Client: The target is a DUF1949 domain-containing protein from Pseudomonas aeruginosa, possibly just one domain of it. The site spans a helix and the neighbouring strands, and the binder is a helical minibinder of 89 residues.

Target sequence: DVYKRQRFACAFADHALLKARSLALGASVAAEDYGADGVVLTLELPVARFEALQALLVDLSRGQVRLQRLDA

Starting binder: NNEGLTPEQVIQVENELKAGKKAAKYIKKVLKSPLTRKQKKDLMAALASSFIVLGAIEELVKNASEENRKSYRETRKELEKLKRKVEAQ

In silico complex, binder last:
């Protein structure tokens, strides 16, 4: 599988749930950065799983969290 | 050595410990000043998230290396100390 880095930001309250679901879809978490607006997760994810994870994140966050693909 | 864990489980344990340490570092930074109501709420949420994440690896840590078991205990202790400080605000 081809893996690409992805990134999303979420509120602290959503962090554990969204992280657990990302791991369940096959992502690995390369980095987490804490700040005033919450947590930014940098993930490694198979390209084939992008749409599934995107849909899950949007659904669980009521549209507030979107996956951003990084070109690295 | 992380006897009894798969390589993927070792990576999970190490990454979650790293995340917990980053959470602690951020919380300590914010605590250098008195907390607003919003900051207290946000830090309590960050602490709650960190404890959920650490709880999820608790069983894995029992079979991890001595180094990772020590790191887990230290990270958890630090976050518990920070929780008490945030609650006291």
């Amino acid at each position: 599988d081809v893996y690409k880095r992805q990134r999303f930001a979420c509120a602290f309250a959503d962090h554990a749930l969204l992280k657990a679901r990302s791991l369940a879809l096959g992502a690995s978490v390369a980095a987490e950065d804490y700040g005033a607006d919450g947590v930014v997760l940098t993930l490694e994810l198979p390209v084939a799983r992008f749409e599934a994870l995107q849909a899950l994140l949007v659904d669980l966050s009521r549209g507030q969290v979107r996956l951003q693909r990084l070109d690295a | 050595n992380n006897e009894g864990l798969t390589p993927e489980q070792v990576i999970q344990v190490e990454n979650e410990l790293k995340a917990g340490k980053k959470a602690a570092k951020y919380i300590k930074k914010v605590l250098k000043s008195p907390l607003t109501r919003k900051q207290k709420k946000d830090l309590m949420a960050a602490l709650a998230s960190s404890f959920i994440v650490l709880g999820a690896i608790e069983e894995l840590v029992k079979n991890a290396s001595e180094e990772n078991r020590k790191s887990y205990r230290e990270t958890r202790k630090e976050l518990e100390k920070l929780k008490r400080k945030v609650e006291a605000q």

How do the two fit together?

Consultant: The binder's first helix lies along the target's strand residues from Val29 to Gly35, while its second helix faces the target helix carrying Phe12, His15 and Ala16. Every structure and outcome here comes from computational prediction, with nothing measured in a lab.

Client: What does arginine in place of Asn15 do in the binder's first helix?

Consultant: Asn15 hydrogen-bonds to the backbone of target Val29. The mutant ranks about the same, so the starting design remains the current lead. Arginine rests against Val29 instead, apparently an even trade for the hydrogen bond.

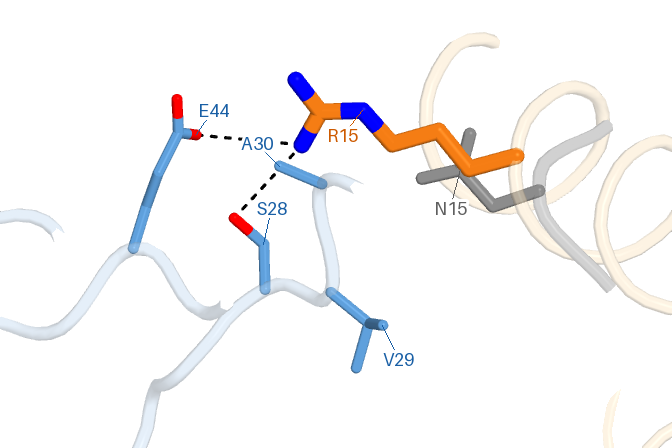
Arginine (orange) in place of binder Asn15 (gray), with target Ser28, Val29, Ala30 and Glu44 in blue. Only one of the repeated predictions is pictured each time, with dashes for its possible hydrogen bonds; the discussion ignores those that don't recur across predictions.

Client: How about serine in place of Tyr26, further along that helix?

Consultant: Tyr26 lies against target Phe12, Tyr34 and Gly35, and hydrogen-bonds to the backbone of Gly35 and Ala36. Predicted affinity is far lower with serine, and tyrosine stays. No reliable binding pose emerges, probably because serine is too small to cover the surface the ring occupies.

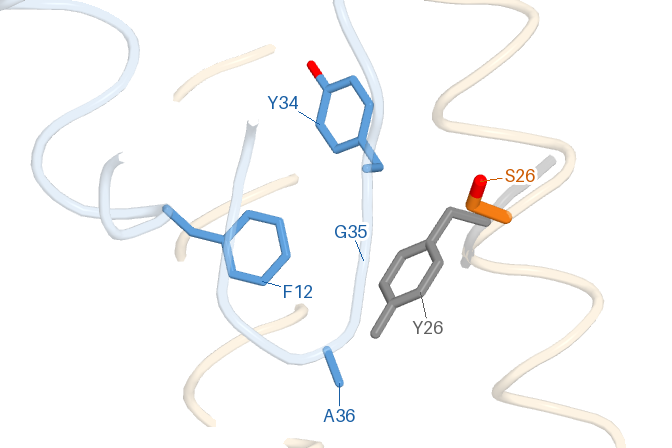
Serine in place of binder Tyr26, overlaid on the earlier pose, with target Phe12, Tyr34, Gly35 and Ala36.

Client: And isoleucine in place of Tyr26?

Consultant: The same ring contacts and backbone bonds are at stake. This mutant also ranks far lower and is dropped. Its placement on the target is uncertain, which suggests that a branched hydrophobic side chain cannot stand in for a flat ring here.

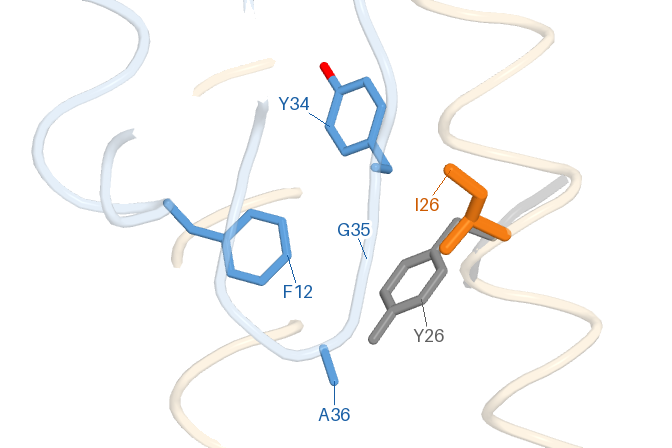
Isoleucine in place of binder Tyr26, overlaid on the earlier pose, with target Phe12, Tyr34, Gly35 and Ala36.

Client: In the binder's second helix, what about tyrosine in place of Ala45?

Consultant: Ala45 touches target Phe12. The mutant ranks higher and becomes the current lead. Tyrosine reaches both Phe12 and Ala13 of the target, and that broader coverage seems to outweigh some losses nearby. Binder Ser49 gives up its packing against target His15 and its backbone bond to Ala16, and binder Ile52 loosens from Ala16.

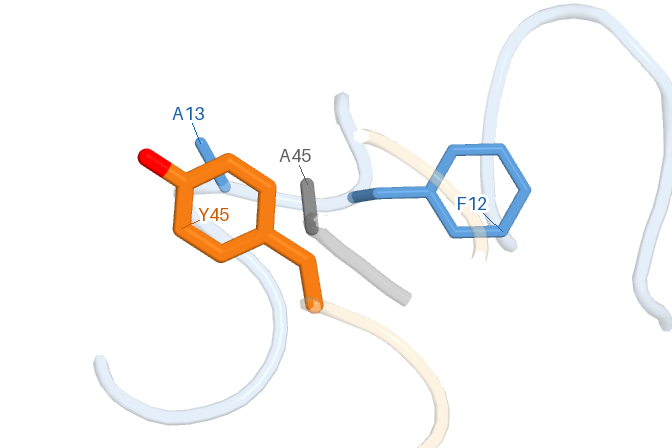
Tyrosine in place of binder Ala45, with target Phe12 and Ala13.

Client: What happens with asparagine in place of Asp42, a turn earlier?

Consultant: Asp42 also sits against target Phe12. Predicted affinity is lower, so aspartate is kept. Asparagine holds that contact and adds a hydrogen bond to the backbone of target Ala36, while binder Ser49 and Ile52 regain their packing. However, binder Asn15 loses its bond to target Val29, and binder Ala19 leaves target Glu32. The binder may be shifting at the expense of its hold on the strand.

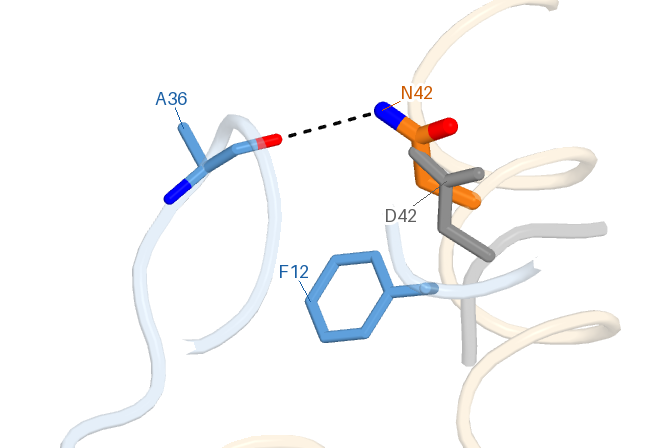
Asparagine in place of binder Asp42, with target Phe12 and Ala36.

Client: Back in the first helix, how does methionine in place of Ala23 fare?

Consultant: Ala23 nestles against target Tyr34. The mutant ranks lower and is set aside. Methionine touches the same residue and nothing else changes, so the contacts do not explain the drop.

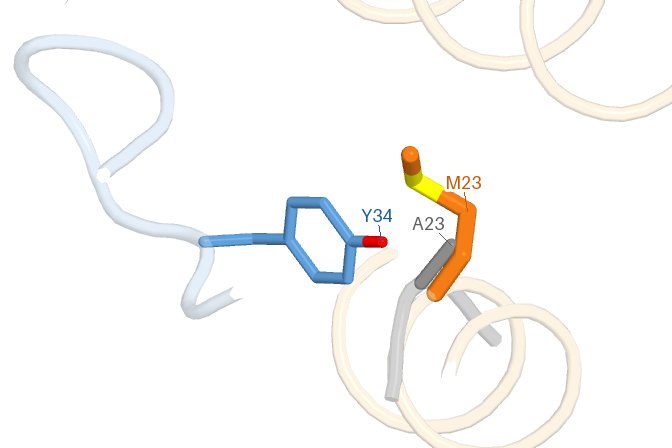
Methionine in place of binder Ala23, with target Tyr34.

Client: And histidine in place of its neighbour, Lys22?

Consultant: Lys22 hydrogen-bonds to the backbone of target Glu32, forms a salt bridge with Asp33 and lies along Tyr34. With histidine, predicted affinity is far lower, so lysine stays. There is no dependable pose to inspect, but histidine is shorter and mostly uncharged, and probably cannot reproduce that combination of reach and charge pairing.

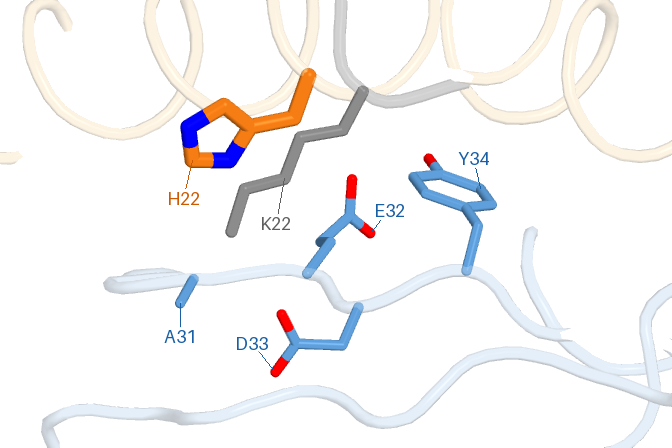
Histidine in place of binder Lys22, with target Ala31, Glu32, Asp33 and Tyr34.

Client: Suppose the binder has tryptophan in place of Tyr26, together with serine in place of Tyr45?

Consultant: Tyr26 covers target Phe12, Tyr34 and Gly35 and bonds to the nearby backbone, while Tyr45 covers target Phe12 and Ala13. The pair ranks far lower, and neither substitution is kept. Tryptophan retains the packing without the hydrogen bonds, and serine touches only Phe12. Binder Ser49, Ile52 and Val53 gain contacts on the target helix, evidently without compensating. An oversized ring, the lost coverage of Ala13, or both could be responsible.

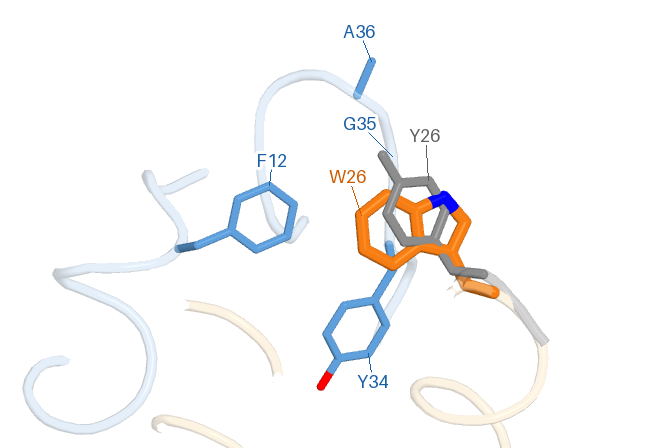
Tryptophan in place of binder Tyr26, with target Phe12, Tyr34, Gly35 and Ala36.

Client: What about arginine in place of Asn15 along with leucine in place of Ala23?

Consultant: In the current lead, Asn15 bonds to the backbone of target Val29, and Ala23 touches target Tyr34. Predicted affinity is higher, and both substitutions carry forward. Arginine contacts target Ala30 and forms a salt bridge with Glu44, though it also comes near the like-charged Arg5. Leucine sits against Tyr34, and binder Ser49 loses its hydrogen bond to target His15. The salt bridge or fuller hydrophobic packing may help, but this mutant cannot separate them.

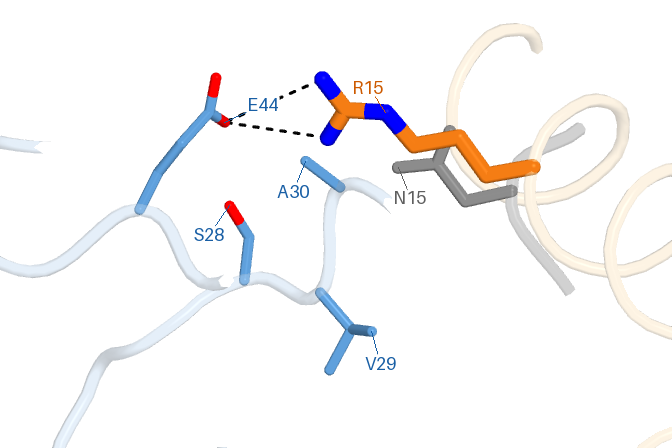
Arginine in place of binder Asn15, with target Ser28, Val29, Ala30 and Glu44.

Client: How does the binder do with arginine in place of Glu16 and proline in place of Ser49?

Consultant: Glu16, in the first helix, forms a salt bridge with target Lys19 and sits near the like-charged Glu32. Ser49, in the second, now only grazes target His15 and Ala16. The mutant ranks far lower and is discarded, with no trustworthy pose. Arginine could repel Lys19 and proline could disrupt the binder's helix, so neither can be singled out.

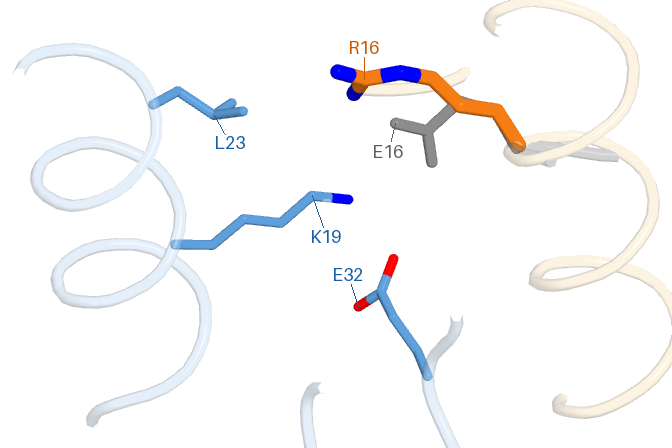
Arginine in place of binder Glu16, overlaid on the earlier pose, with target Lys19, Leu23 and Glu32.

Client: What does phenylalanine in place of the binder's Leu23 do?

Consultant: That leucine rests on target Tyr34. Predicted affinity is far lower, so leucine remains. The complex cannot be modelled with confidence, and a plausible reason is that a rigid ring is too bulky for a space that accepts alanine and leucine.

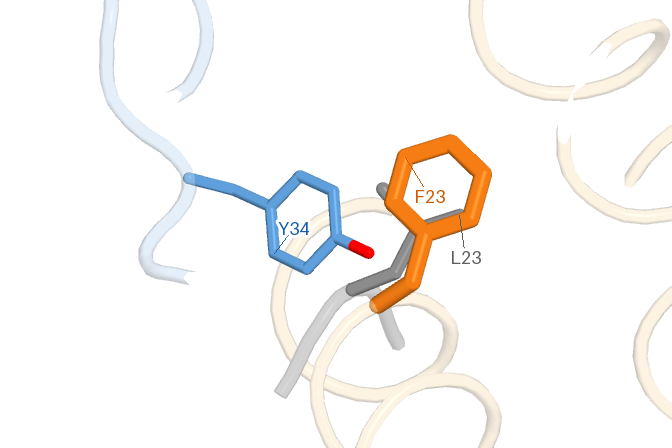
Phenylalanine in place of binder Leu23, with target Tyr34.

Client: And phenylalanine in place of Val53, in the binder's second helix?

Consultant: Val53 just brushes target Lys19. This mutant ranks higher and takes over as the current lead. The ring spreads across Ala16, Lys19, Ala20 and Leu23 of the target helix, while binder Ser49 regains its hydrogen bond to target His15 and settles against Ala16. The small alanines probably leave a shallow hydrophobic patch that valine is too short to cover.

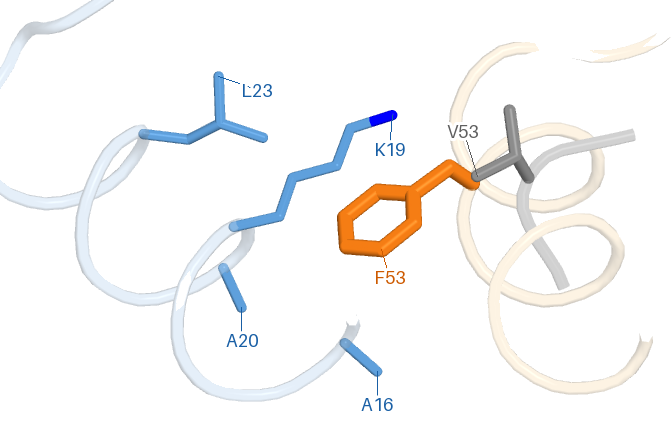
Phenylalanine in place of binder Val53, with target Ala16, Lys19, Ala20 and Leu23.

Client: What about phenylalanine in place of Tyr26?

Consultant: In the current lead, Tyr26 contacts target Tyr34 and Gly35 and bonds to the backbone of Gly35 and Ala36. Predicted affinity is essentially unchanged, and tyrosine is retained. Phenylalanine lacks those hydrogen bonds but lies against target Phe12, Tyr34 and Gly35. Taken with serine and isoleucine, this suggests that the ring matters more than the hydroxyl.

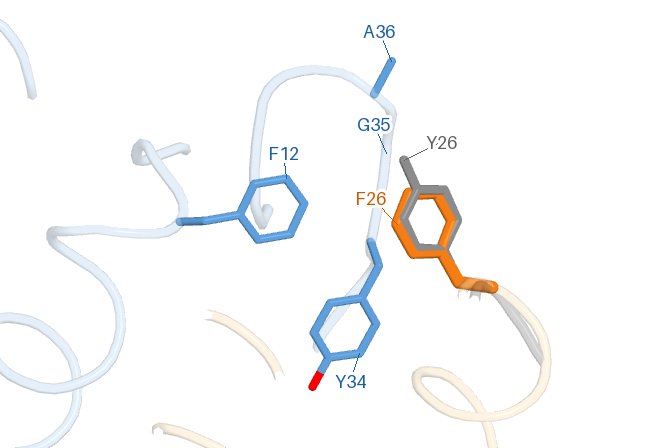
Phenylalanine in place of binder Tyr26, with target Phe12, Tyr34, Gly35 and Ala36.

Client: How does leucine in place of the binder's Phe53 compare?

Consultant: Phe53 covers target Ala16, Lys19, Ala20 and Leu23. The mutant ranks far lower, so phenylalanine stays. Leucine reaches only Lys19, implying that this patch needs the breadth of a ring as well as hydrophobicity.

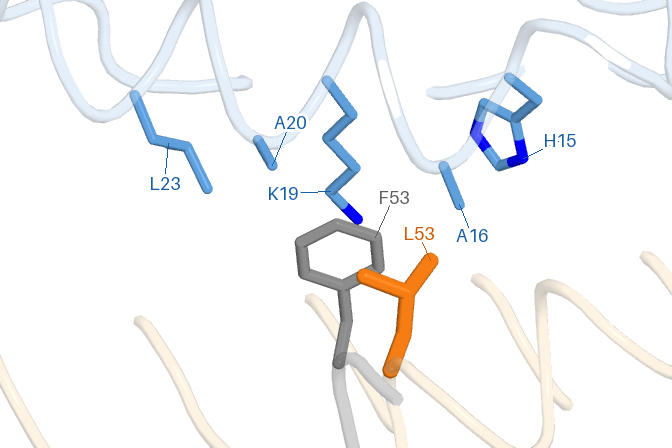
Leucine in place of binder Phe53, with target His15, Ala16, Lys19, Ala20 and Leu23.

Client: And threonine in place of Ile52, right beside it?

Consultant: Ile52 makes only glancing contact with target Ala16. The ranking hardly moves, and the current lead stands. Threonine has no consistent contact with the target, so this position seems peripheral enough to accept a smaller, polar residue.

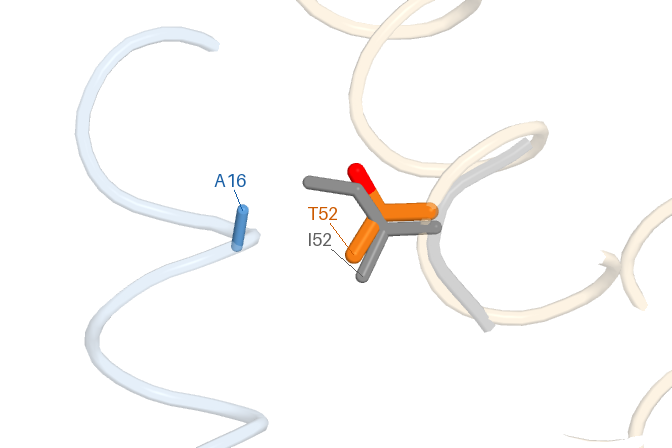
Threonine in place of binder Ile52, with target Ala16.

Client: What happens with leucine in place of the binder's Arg15?

Consultant: Arg15 touches target Ala30 and pairs with Glu44, close to Arg5. Predicted affinity is about the same, and arginine is kept. Leucine preserves only the Ala30 contact. Losing the attraction to Glu44 may be offset by losing the repulsion from Arg5, or both may count for little.

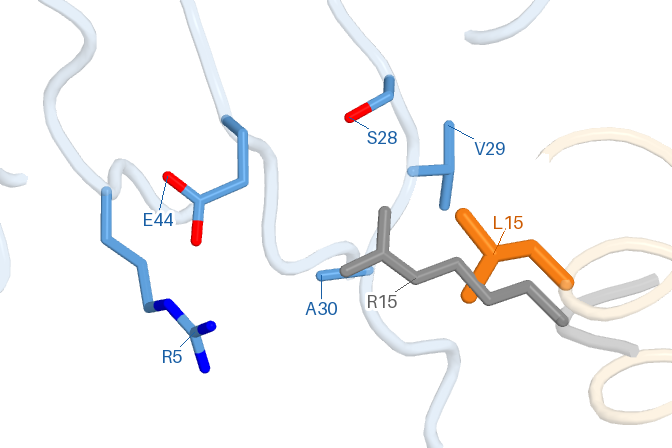
Leucine in place of binder Arg15, with target Arg5, Ser28, Val29, Ala30 and Glu44.

Client: How about methionine in place of the binder's Leu23?

Consultant: Leucine's partner here is target Tyr34. The mutant ranks about level with the current lead and is not adopted. Methionine also contacts Tyr34, and binder Tyr26 regains contact with target Phe12. Since methionine ranks below alanine in an earlier design, its effect may depend on the surrounding residues.

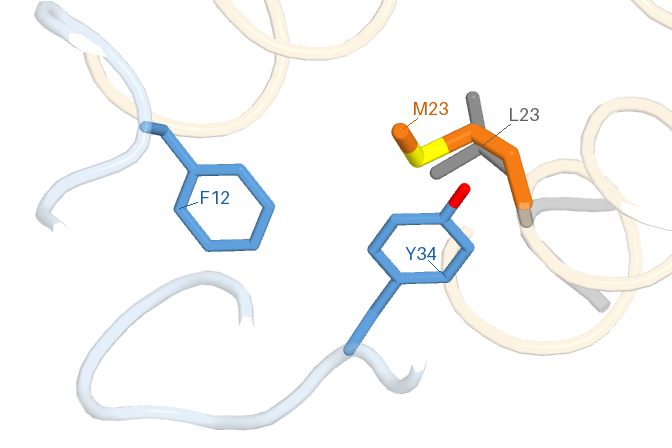
Methionine in place of binder Leu23, with target Phe12 and Tyr34.

Client: What does aspartate in place of Asn68 do in the binder's third helix?

Consultant: Asn68 has no lasting contact with the target. Predicted affinity holds steady, and asparagine stays. Aspartate makes no lasting contact either, so the added charge is probably too remote to matter.

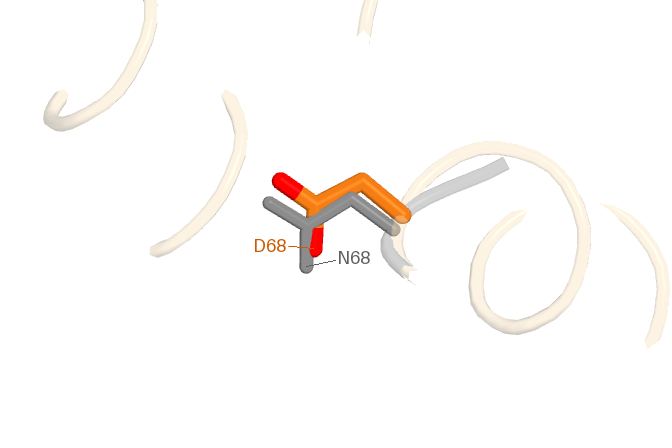
Aspartate in place of binder Asn68, with no target residue near enough to show.

Client: And asparagine in place of Arg15, combined with alanine in place of Tyr45?

Consultant: Both restore starting residues of the binder. Arg15 contacts target Ala30 and Glu44 near Arg5, and Tyr45 covers target Phe12 and Ala13. The mutant ranks about the same, leaving the current lead in place. Asparagine bonds to the backbone of target Val29 again, and alanine touches only Phe12. Tyr45 may matter less once binder Leu23 and Phe53 are present, although the paired change does not isolate it.

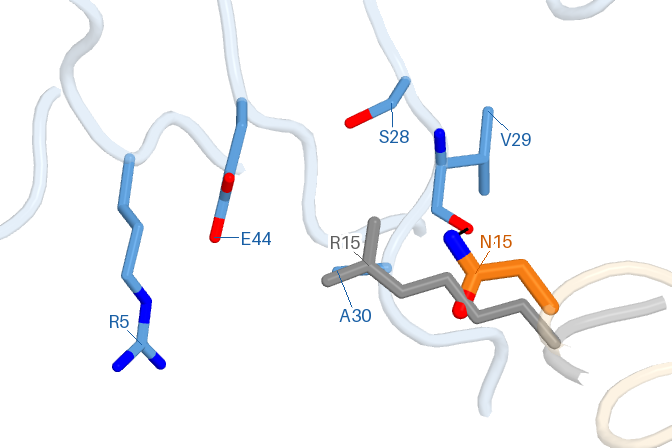
Asparagine in place of binder Arg15, with target Arg5, Ser28, Val29, Ala30 and Glu44.

Client: Which design comes out best overall?

Consultant: The one with arginine in place of Asn15, leucine in place of Ala23, tyrosine in place of Ala45 and phenylalanine in place of Val53. It ranks far higher than the start, and its interface is predicted with confidence.

Its sequence: NNEGLTPEQVIQVERELKAGKKLAKYIKKVLKSPLTRKQKKDLMYALASSFIFLGAIEELVKNASEENRKSYRETRKELEKLKRKVEAQ

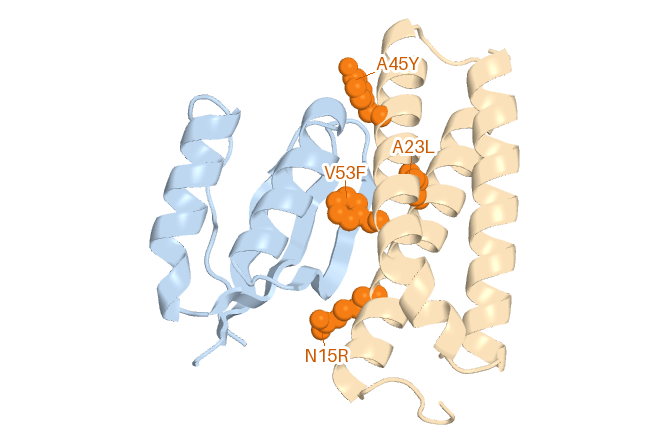
The whole final complex, with the target pale blue, the binder pale orange and the side chains that differ from the start as orange spheres.

Client: So what does this target want from a binder?

Consultant: The predictions favor an aromatic anchor on each of the two contacting helices. Binder position 26 does best with tyrosine or phenylalanine against target Tyr34 and Gly35, and position 53 with phenylalanine across target Ala16, Lys19, Ala20 and Leu23. They also favor lysine at 22, pairing with target Asp33, and aspartate over asparagine at 42.

Around that core, leucine at binder position 23 suits target Tyr34, and methionine is comparable in the best design. Tyrosine at 45 helps over target Phe12 and Ala13 early on, but appears dispensable later. Positions 15, 52 and 68 tolerate the substitutions tried.

The predictions argue against serine or isoleucine at 26, a smaller aliphatic residue at 53, histidine at 22 and phenylalanine at 23. They also disfavor tryptophan at 26 with serine at 45, and arginine at 16 with proline at 49, though only as pairs. Across this site, higher predicted affinity seems to depend more on matching each side chain's shape to its patch than on adding hydrogen bonds.